# A nanobody against a Chitinophaga DUF2185 protein

A phenylalanine on a beta strand is the most distinctive residue of our site. It belongs to the target, a DUF2185 domain-containing protein from Chitinophaga.

Here is the target sequence: MNSFNDPLNTAVFTTRFVIKDGELIHHVFHHEDDGAWEFTGATQAQDDKDYMVVALEEIIMRDATVMELSDLPLGEGAYRPSKDAPWQRFELENH

And here is our starting binder, a nanobody: QVQLVESGGGLVQAGGSLRLSCAASRRRLSLGDKAWFRQAPGKEREFVAKIGGYDDSTTYGDSVKGRFTISRDKGKNTVYLQMDSLKPEDTAVYYCAAAARVNPDGTEDEYNYWGQGTQVTVSS

Backbone model:
């Protein structure tokens, strides 16, 4: 099983819908501009209050399938339409 | 560019108050763990206060506990340091810092992004 090179206490970004409401993580982003990881579900954040920062370890404990993306390069993202679907990688539009 | 910009420094009489602001250039930078440090001339940089990105938990250095309050306004991408009951020994350049890790222990090596600082001078 691949593991992230980032320490487990790395600050990563997510939403209250994932953390508090238990939404499936189905988008992952490895942002080139600040190097940050972001993990989101189906509900898009509409307000700054919807965003949360947690340890990378908390994301992994909630859904270990994100470890398949530990080698996702800066500037790329991944998506899956459902829990049982494979991750589909794509380049981020952030230039 | 990822940037932190401090403001609100100045000259104040002992017993007075100031509020420092730390503006983040990007929303993600505004959400994580933040701290204030200060450095007086000829001294090492000293931890002042920190606020947790997850739960807004706060911790203060012993010399400022009870007098200073750190807070966050996520809507304005800004962290504040309210400084009350100021003393001449609070005179320093105050720096805002941001961590790439969750729950840093307050040592300056755990902070990855720094502002340029704002001068606070407390006259007797």
């Amino acid at each position: 099983m691949n593991s992230f090179n980032d320490p487990l206490n790395t600050a990563v970004f997510t939403t209250r819908f994932v953390i508090k409401d238990g939404e499936l993580i189905h988008h992952v982003f490895h942002h080139e501009d600040d190097g940050a990881w972001e993990f989101t579900g189906a509900t898009q954040a509409q307000d700054d209050k919807d965003y949360m920062v947690v340890a990378l370890e908390e994301i992994i404990m909630r859904d270990a399938t994100v470890m398949e993306l530990s080698d996702l390069p800066l500037g790329e993202g991944a998506y899956r339409p459902s829990k049982d679907a494979p991750w589909q990688r794509f380049e981020l539009e952030n230039h | 560019q990822v940037q932190l910009v401090e403001s609100g420094g100045g000259l104040v009489q002992a017993g007075g108050s100031l509020r420092l602001s730390c503006a983040a250039s990007r929303r993600r930078l505004s959400l994580g763990d933040k701290a204030w440090f200060r450095q007086a001339p000829g001294k090492e940089r000293e931890f002042v206060a920190k606020i947790g990105g997850y739960d807004d938990s706060t911790t203060y250095g012993d010399s400022v506990k009870g007098r200073f309050t750190i807070s966050r306004d996520k809507g304005k991408n800004t962290v504040y340091l309210q400084m009350d009951s100021l003393k001449p020994e609070d005179t320093a350049v105050y720096y805002c810092a941001a961590a790439a890790r969750v729950n840093p222990d307050g040592t300056e090596d755990e902070y990855n992004y720094w502002g340029q600082g704002t001068q606070v001078t407390v006259s007797s």

Every structure we discuss, and every gain, loss or tie, is a computational estimate rather than a measurement. Numbering is sequential along each chain, and CDR1 to CDR3 are the binder's variable loops. We compare each mutant with its parent, the best design so far.

## 1. Alanine 100 to lysine

If we change alanine 100 to lysine in CDR3, the predicted verdict for binding is improvement. The starting design cannot be placed reliably on the target, whereas the mutant can, with a hydrogen bond between the backbones of Lys100 and target Ala11. That bond does not explain the side-chain preference, though a positive charge may suit this acidic site. We keep the lysine.

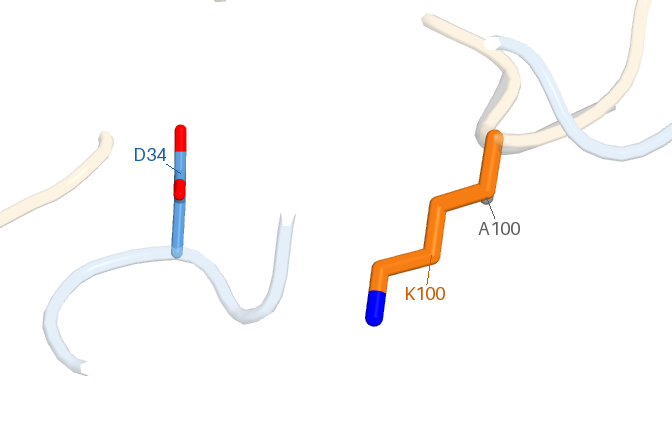
Alanine 100 to lysine, with the old side chain gray, the new one orange and target Asp34 blue. Only one of the repeated predictions is pictured each time, with dashes for its possible hydrogen bonds; the description keeps to bonds found in a majority of the models.

## 2. Tyrosine 54 to leucine, lysine 100 to glutamate

Change tyrosine 54 to leucine and lysine 100 to glutamate, and the binder is now predicted to bind less readily. In the parent, Tyr54 of CDR2 rests against target Met52 and Val54; the mutant has no dependable placement. Reversing a charge near acidic residues could be costly, but we cannot separate the two substitutions. Neither stays.

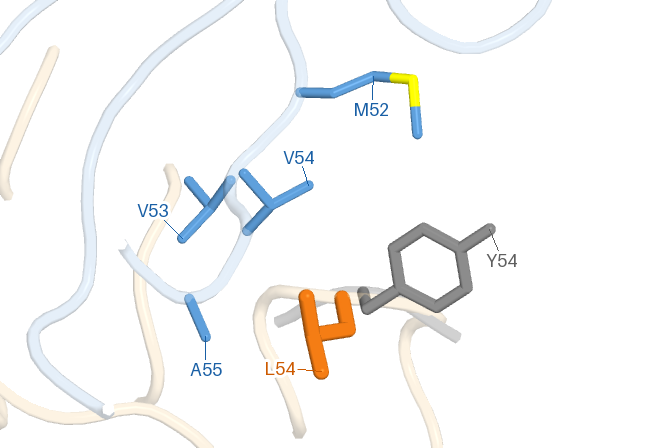
Tyrosine 54 to leucine, with target Met52, Val53, Val54 and Ala55.

## 3. Leucine 31 to phenylalanine

Relative to the parent, leucine 31 to phenylalanine makes a far poorer predicted binder. Leu31, in CDR1, nestles against target Phe13, Tyr51 and Val53. With phenylalanine the binding mode becomes uncertain, suggesting that this hydrophobic patch is selective about shape. We retain leucine.

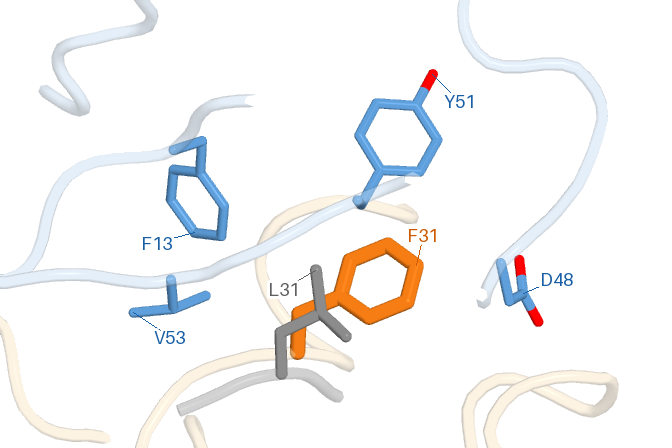
Leucine 31 to phenylalanine, with target Phe13, Asp48, Tyr51 and Val53.

## 4. Valine 102 to leucine, asparagine 112 to aspartate

If we introduce valine 102 to leucine and asparagine 112 to aspartate, both in CDR3, the computed verdict is a large improvement. Position 102 keeps its backbone hydrogen bond with target Asn9 and its packing against Ala11 and Ala55, while trading packing on Asn9 for Val54. Binder Lys74 also gains contact with target Asp48.

The longer leucine plausibly reaches more hydrophobic surface, and position 112 makes no lasting contact in either form. Still, neither substitution is tested alone, so the credit goes to the pair. Both carry forward.

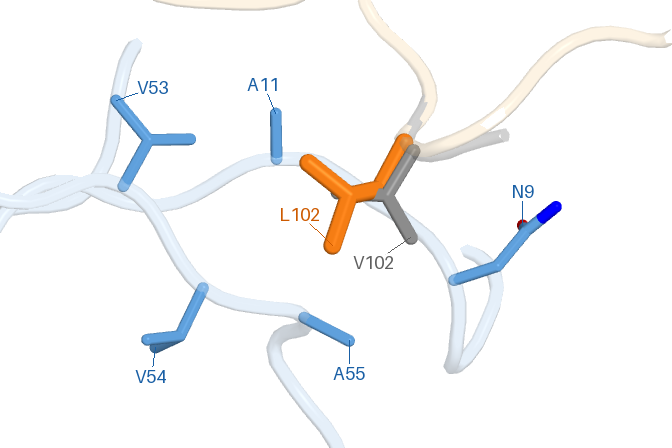
Valine 102 to leucine, with target Asn9, Ala11, Val53, Val54 and Ala55.

## 5. Proline 104 to isoleucine

Take proline 104 to isoleucine, and the binder is expected to bind far less readily. Neither residue steadily touches the target from this CDR3 position. Elsewhere some contacts appear, but binder Arg28 leaves target Phe13, and binder Lys74 and Gly75 let go of target Asp48. Proline's rigid ring may help shape the loop, and it stays.

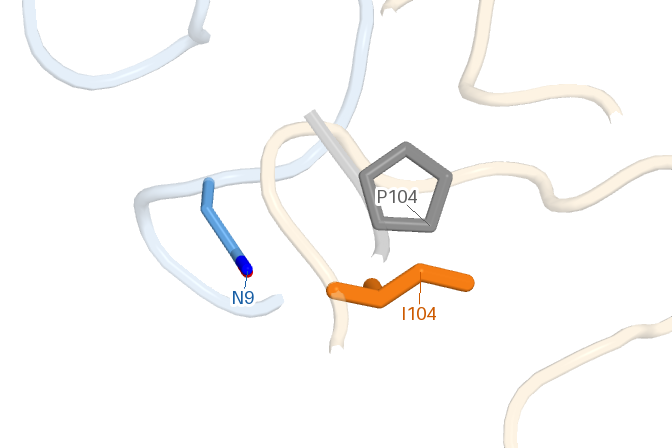
Proline 104 to isoleucine, with target Asn9.

## 6. Arginine 28 to histidine, serine 30 to isoleucine

Compared with the parent, arginine 28 to histidine plus serine 30 to isoleucine gives a much poorer modelled binder. In the parent's CDR1, Arg28 lies against target Phe13 and His31, hydrogen-bonds to that histidine, and forms salt bridges with Asp33 and Asp34. Binder Ser30 has no regular partner. The mutant cannot be positioned with confidence; we suspect the lost arginine, but cannot tell from this pair. The parent stands.

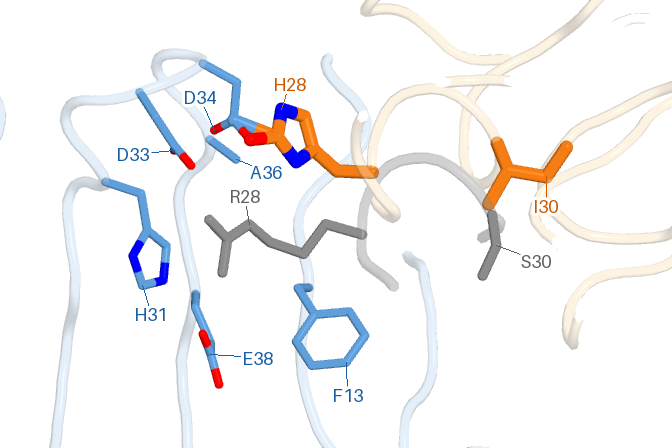
Arginine 28 to histidine and serine 30 to isoleucine, with target Phe13, His31, Asp33 and Asp34.

## 7. Arginine 28 to histidine, leucine 31 to isoleucine

If arginine 28 to histidine comes with leucine 31 to isoleucine, the predicted verdict is severe impairment. Both original side chains touch target Phe13, and Leu31 also meets target Val53. No reliable arrangement emerges for the mutant. Either substitution could be responsible, and we take neither.

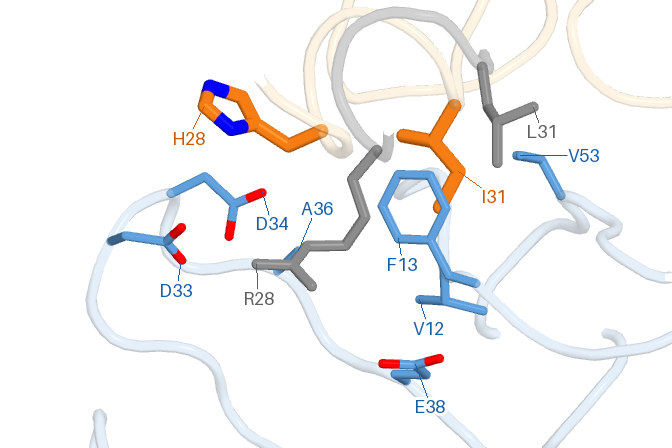
Arginine 28 to histidine and leucine 31 to isoleucine, laid onto the parent's pose, with target Phe13, Asp33, Asp34 and Val53.

## 8. Arginine 28 to histidine

Change only arginine 28 to histidine, and the binder is predicted to bind far less readily. So this substitution is enough to leave the complex ill-defined. Histidine is shorter and mostly uncharged at neutral pH, so it probably cannot replace arginine's salt bridges to target Asp33 and Asp34. Arginine remains.

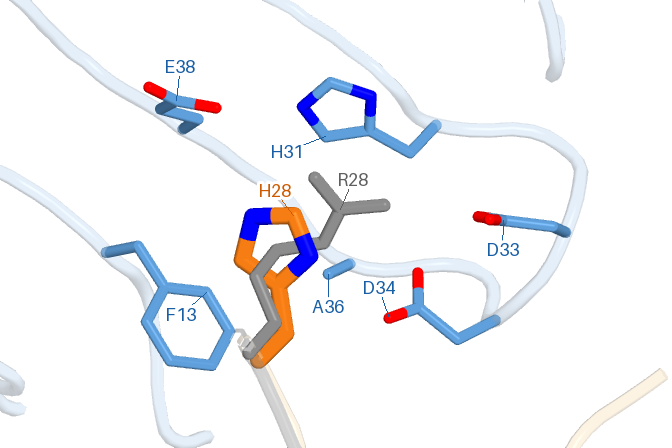
Arginine 28 to histidine, with target Phe13, His31, Asp33 and Asp34.

## 9. Lysine 100 to valine

Relative to the parent, lysine 100 to valine makes a far poorer binder in the prediction. Valine could in principle make the same backbone bond to target Ala11, yet no trustworthy placement results. A preference for positive charge would fit the alanine, glutamate and valine results, although no salt bridge confirms it. We keep lysine.

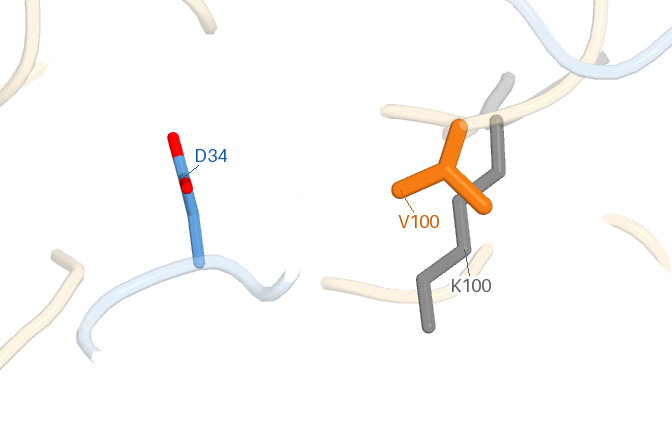
Lysine 100 to valine, with target Asp34.

## 10. Tyrosine 54 to serine

If we introduce tyrosine 54 to serine, the computed verdict is essentially no change. The ring's packing against target Met52 and Val54 disappears, and serine only grazes Val53. We infer that the ring brings little net benefit here. The parent stays as it is.

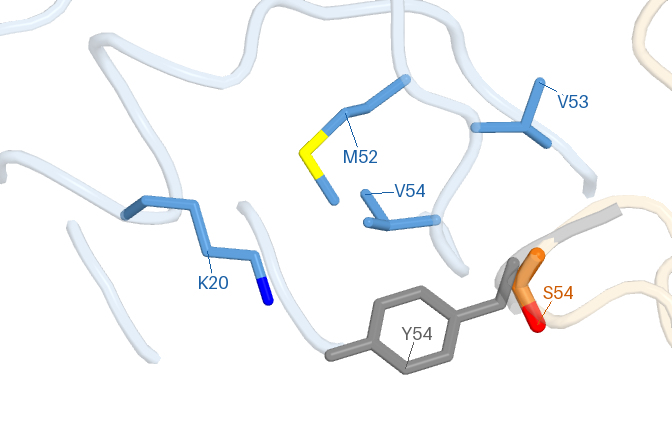
Tyrosine 54 to serine, with target Lys20, Met52, Val53 and Val54.

## 11. Serine 30 to isoleucine, glycine 53 to leucine

Take serine 30 to isoleucine and glycine 53 to leucine, and expected binding falls steeply. In the parent, Ser30 makes no persistent contact and Gly53, in CDR2, just brushes target Val53. The mutant's position on the target is unresolved. Added bulk may crowd the interface or distort a loop, but we cannot say at which position. Both substitutions are dropped.

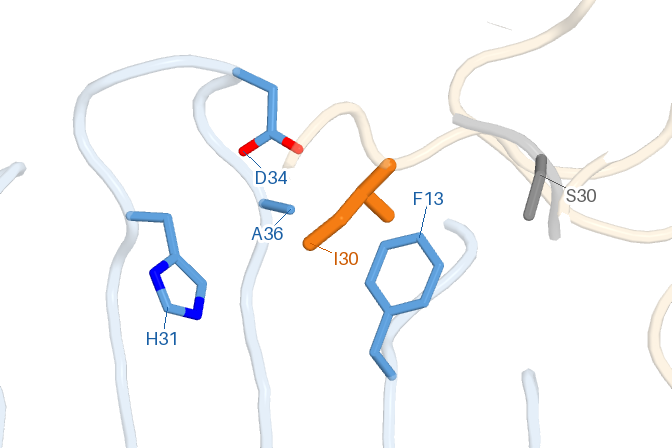
Serine 30 to isoleucine, laid onto the parent's pose, with target Phe13, His31, Asp34 and Ala36.

## 12. Leucine 31 to isoleucine

Against the parent, leucine 31 to isoleucine alone makes a much poorer predicted binder. Leucine fits against target Phe13 and Val53, whereas its isomer yields no convincing complex. Size and hydrophobicity hardly change, but the branch moves next to the backbone. As with phenylalanine, shape seems to be the issue, and leucine stays.

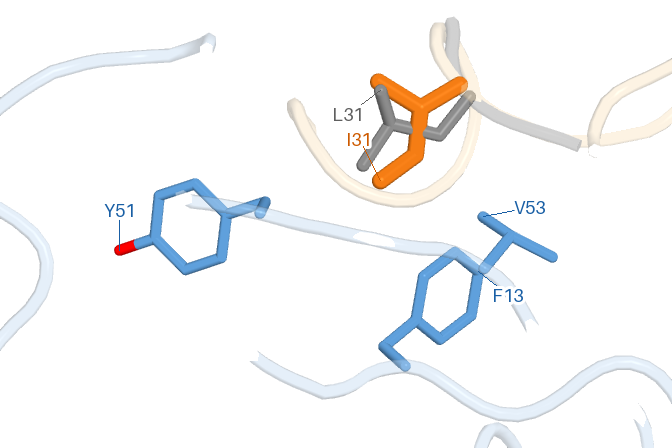
Leucine 31 to isoleucine, with target Phe13, Tyr51 and Val53.

## 13. Tyrosine 54 to arginine

If we change tyrosine 54 to arginine, the predicted verdict is improvement. Arginine gives up target Met52, still leans on Val54, and adds a salt bridge to Glu58, on a target helix. Binder Lys74 loses its contact with target Asp48. Since serine roughly matches tyrosine, the new charge pair is the likely source of the gain. This mutant becomes the parent.

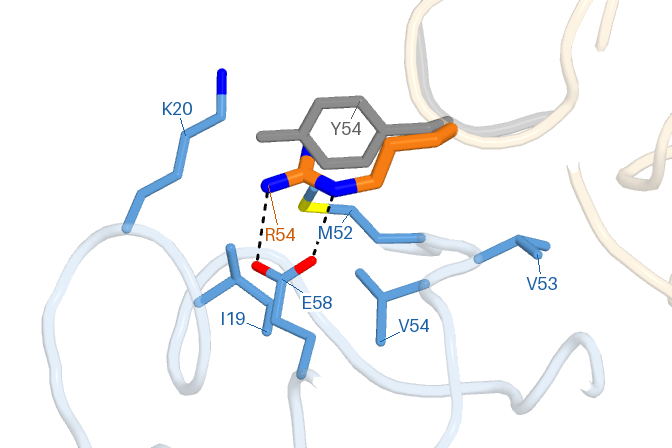
Tyrosine 54 to arginine, with target Ile19, Met52, Val54 and Glu58.

## 14. Arginine 28 to leucine

Switch arginine 28 to leucine, and the modelled binder engages the target far less readily. Leucine touches target Asp34, but loses the packing on Phe13 and His31 and cannot form salt bridges. Binder Arg27 moves from target Asp48 to Phe13 and Glu38, while binder Arg26 loses its bridge to target Asp33. The rearrangement apparently fails to compensate, and we keep arginine.

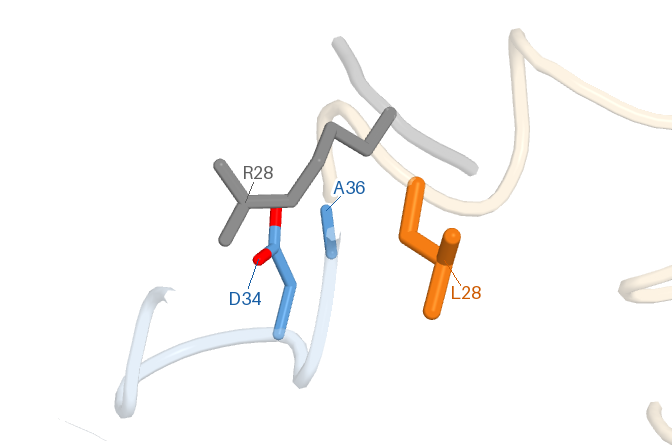
Arginine 28 to leucine, with the parent laid onto the new pose, beside target Asp34 and Ala36.

## 15. Arginine 28 to lysine, leucine 31 to phenylalanine

Relative to the parent, arginine 28 to lysine with leucine 31 to phenylalanine makes a far poorer predicted binder. Lys28 touches target Phe13, Asp34 and Ala36, but makes no salt bridges despite its charge. Phe31 keeps leucine's partners and adds target Asp48 and Tyr51. Because phenylalanine alone harms an earlier parent, we cannot single out lysine. Neither is kept.

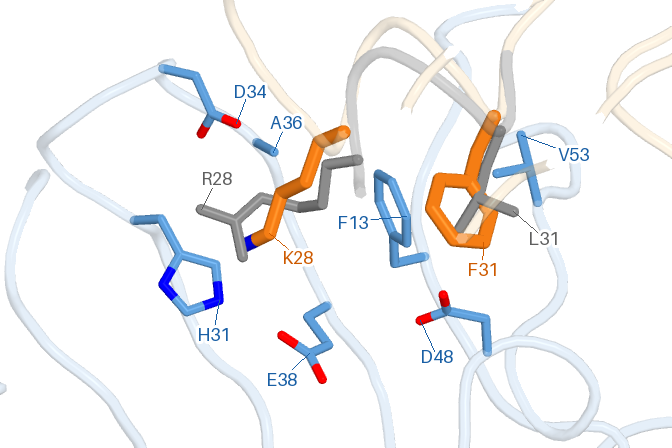
Arginine 28 to lysine and leucine 31 to phenylalanine, with target Phe13, Asp34, Ala36, Asp48 and Val53.

## 16. Arginine 28 to threonine

If we introduce arginine 28 to threonine, the computed verdict is a large impairment. Threonine sits against target Asp34 and Ala36, without arginine's salt bridges or ring contacts. Among other shifts, binder Arg27 takes up target Phe13, and binder Arg54 loses target Val54. A short, neutral side chain again seems unable to do arginine's job, so the parent stands.

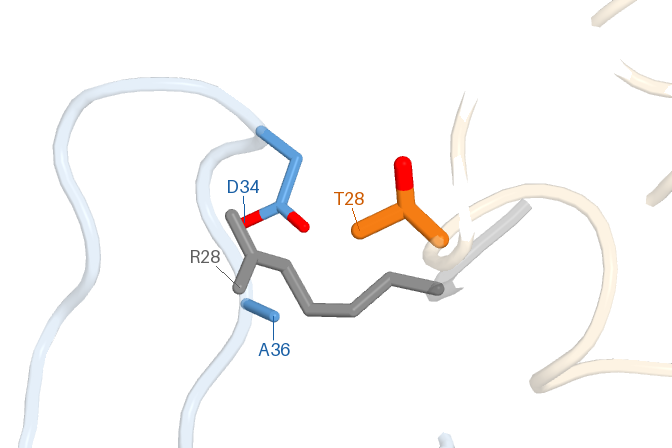
Arginine 28 to threonine, with the parent laid onto the new pose, beside target Asp34 and Ala36.

## What this target wants

Our best design is mutant 13, which carries tyrosine 54 to arginine, alanine 100 to lysine, valine 102 to leucine and asparagine 112 to aspartate. It is predicted to bind far better than the start, with a confidently modelled interface.

Here is its sequence: QVQLVESGGGLVQAGGSLRLSCAASRRRLSLGDKAWFRQAPGKEREFVAKIGGRDDSTTYGDSVKGRFTISRDKGKNTVYLQMDSLKPEDTAVYYCAAAKRLNPDGTEDEYDYWGQGTQVTVSS

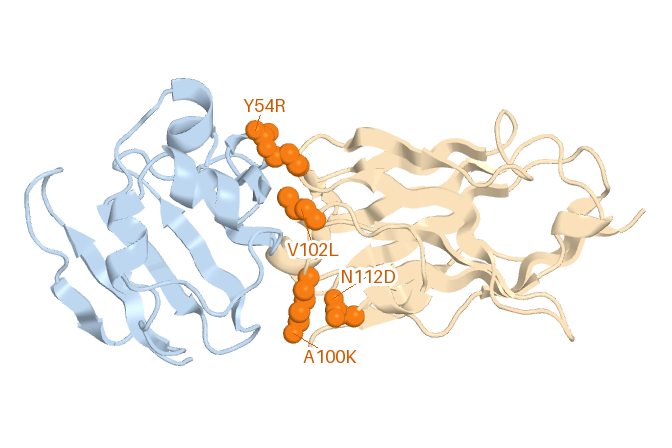
The final complex, with the target pale blue, the binder pale orange and the side chains that differ from the start as orange spheres.

The predictions favor well-fitted leucines on the target's hydrophobic strands and positive charges at its acidic residues. In CDR1, they favor Arg28, spanning target Phe13, His31, Asp33 and Asp34, and Leu31 against target Phe13 and Val53. In CDR2, they favor Arg54, which reaches target Glu58. In CDR3, Lys100 and Leu102 pair their backbones with target Ala11 and Asn9, and the leucine, tested only alongside Asp112, covers target Ala11, Val54 and Ala55.

Other contacts are untested by substitution. Binder Arg26 and Arg27 bridge to target Asp33 and Asp48, framework Lys74 hydrogen-bonds to the backbone of target Tyr51, and binder Arg101 rests on target Pro7 and Asn9.

On the binder, the predictions argue against shorter, neutral residues at 28, phenylalanine or isoleucine at 31, valine at 100, and added bulk at 30 and 53 together. They also favor keeping Pro104, even though it makes no steady contact with the target.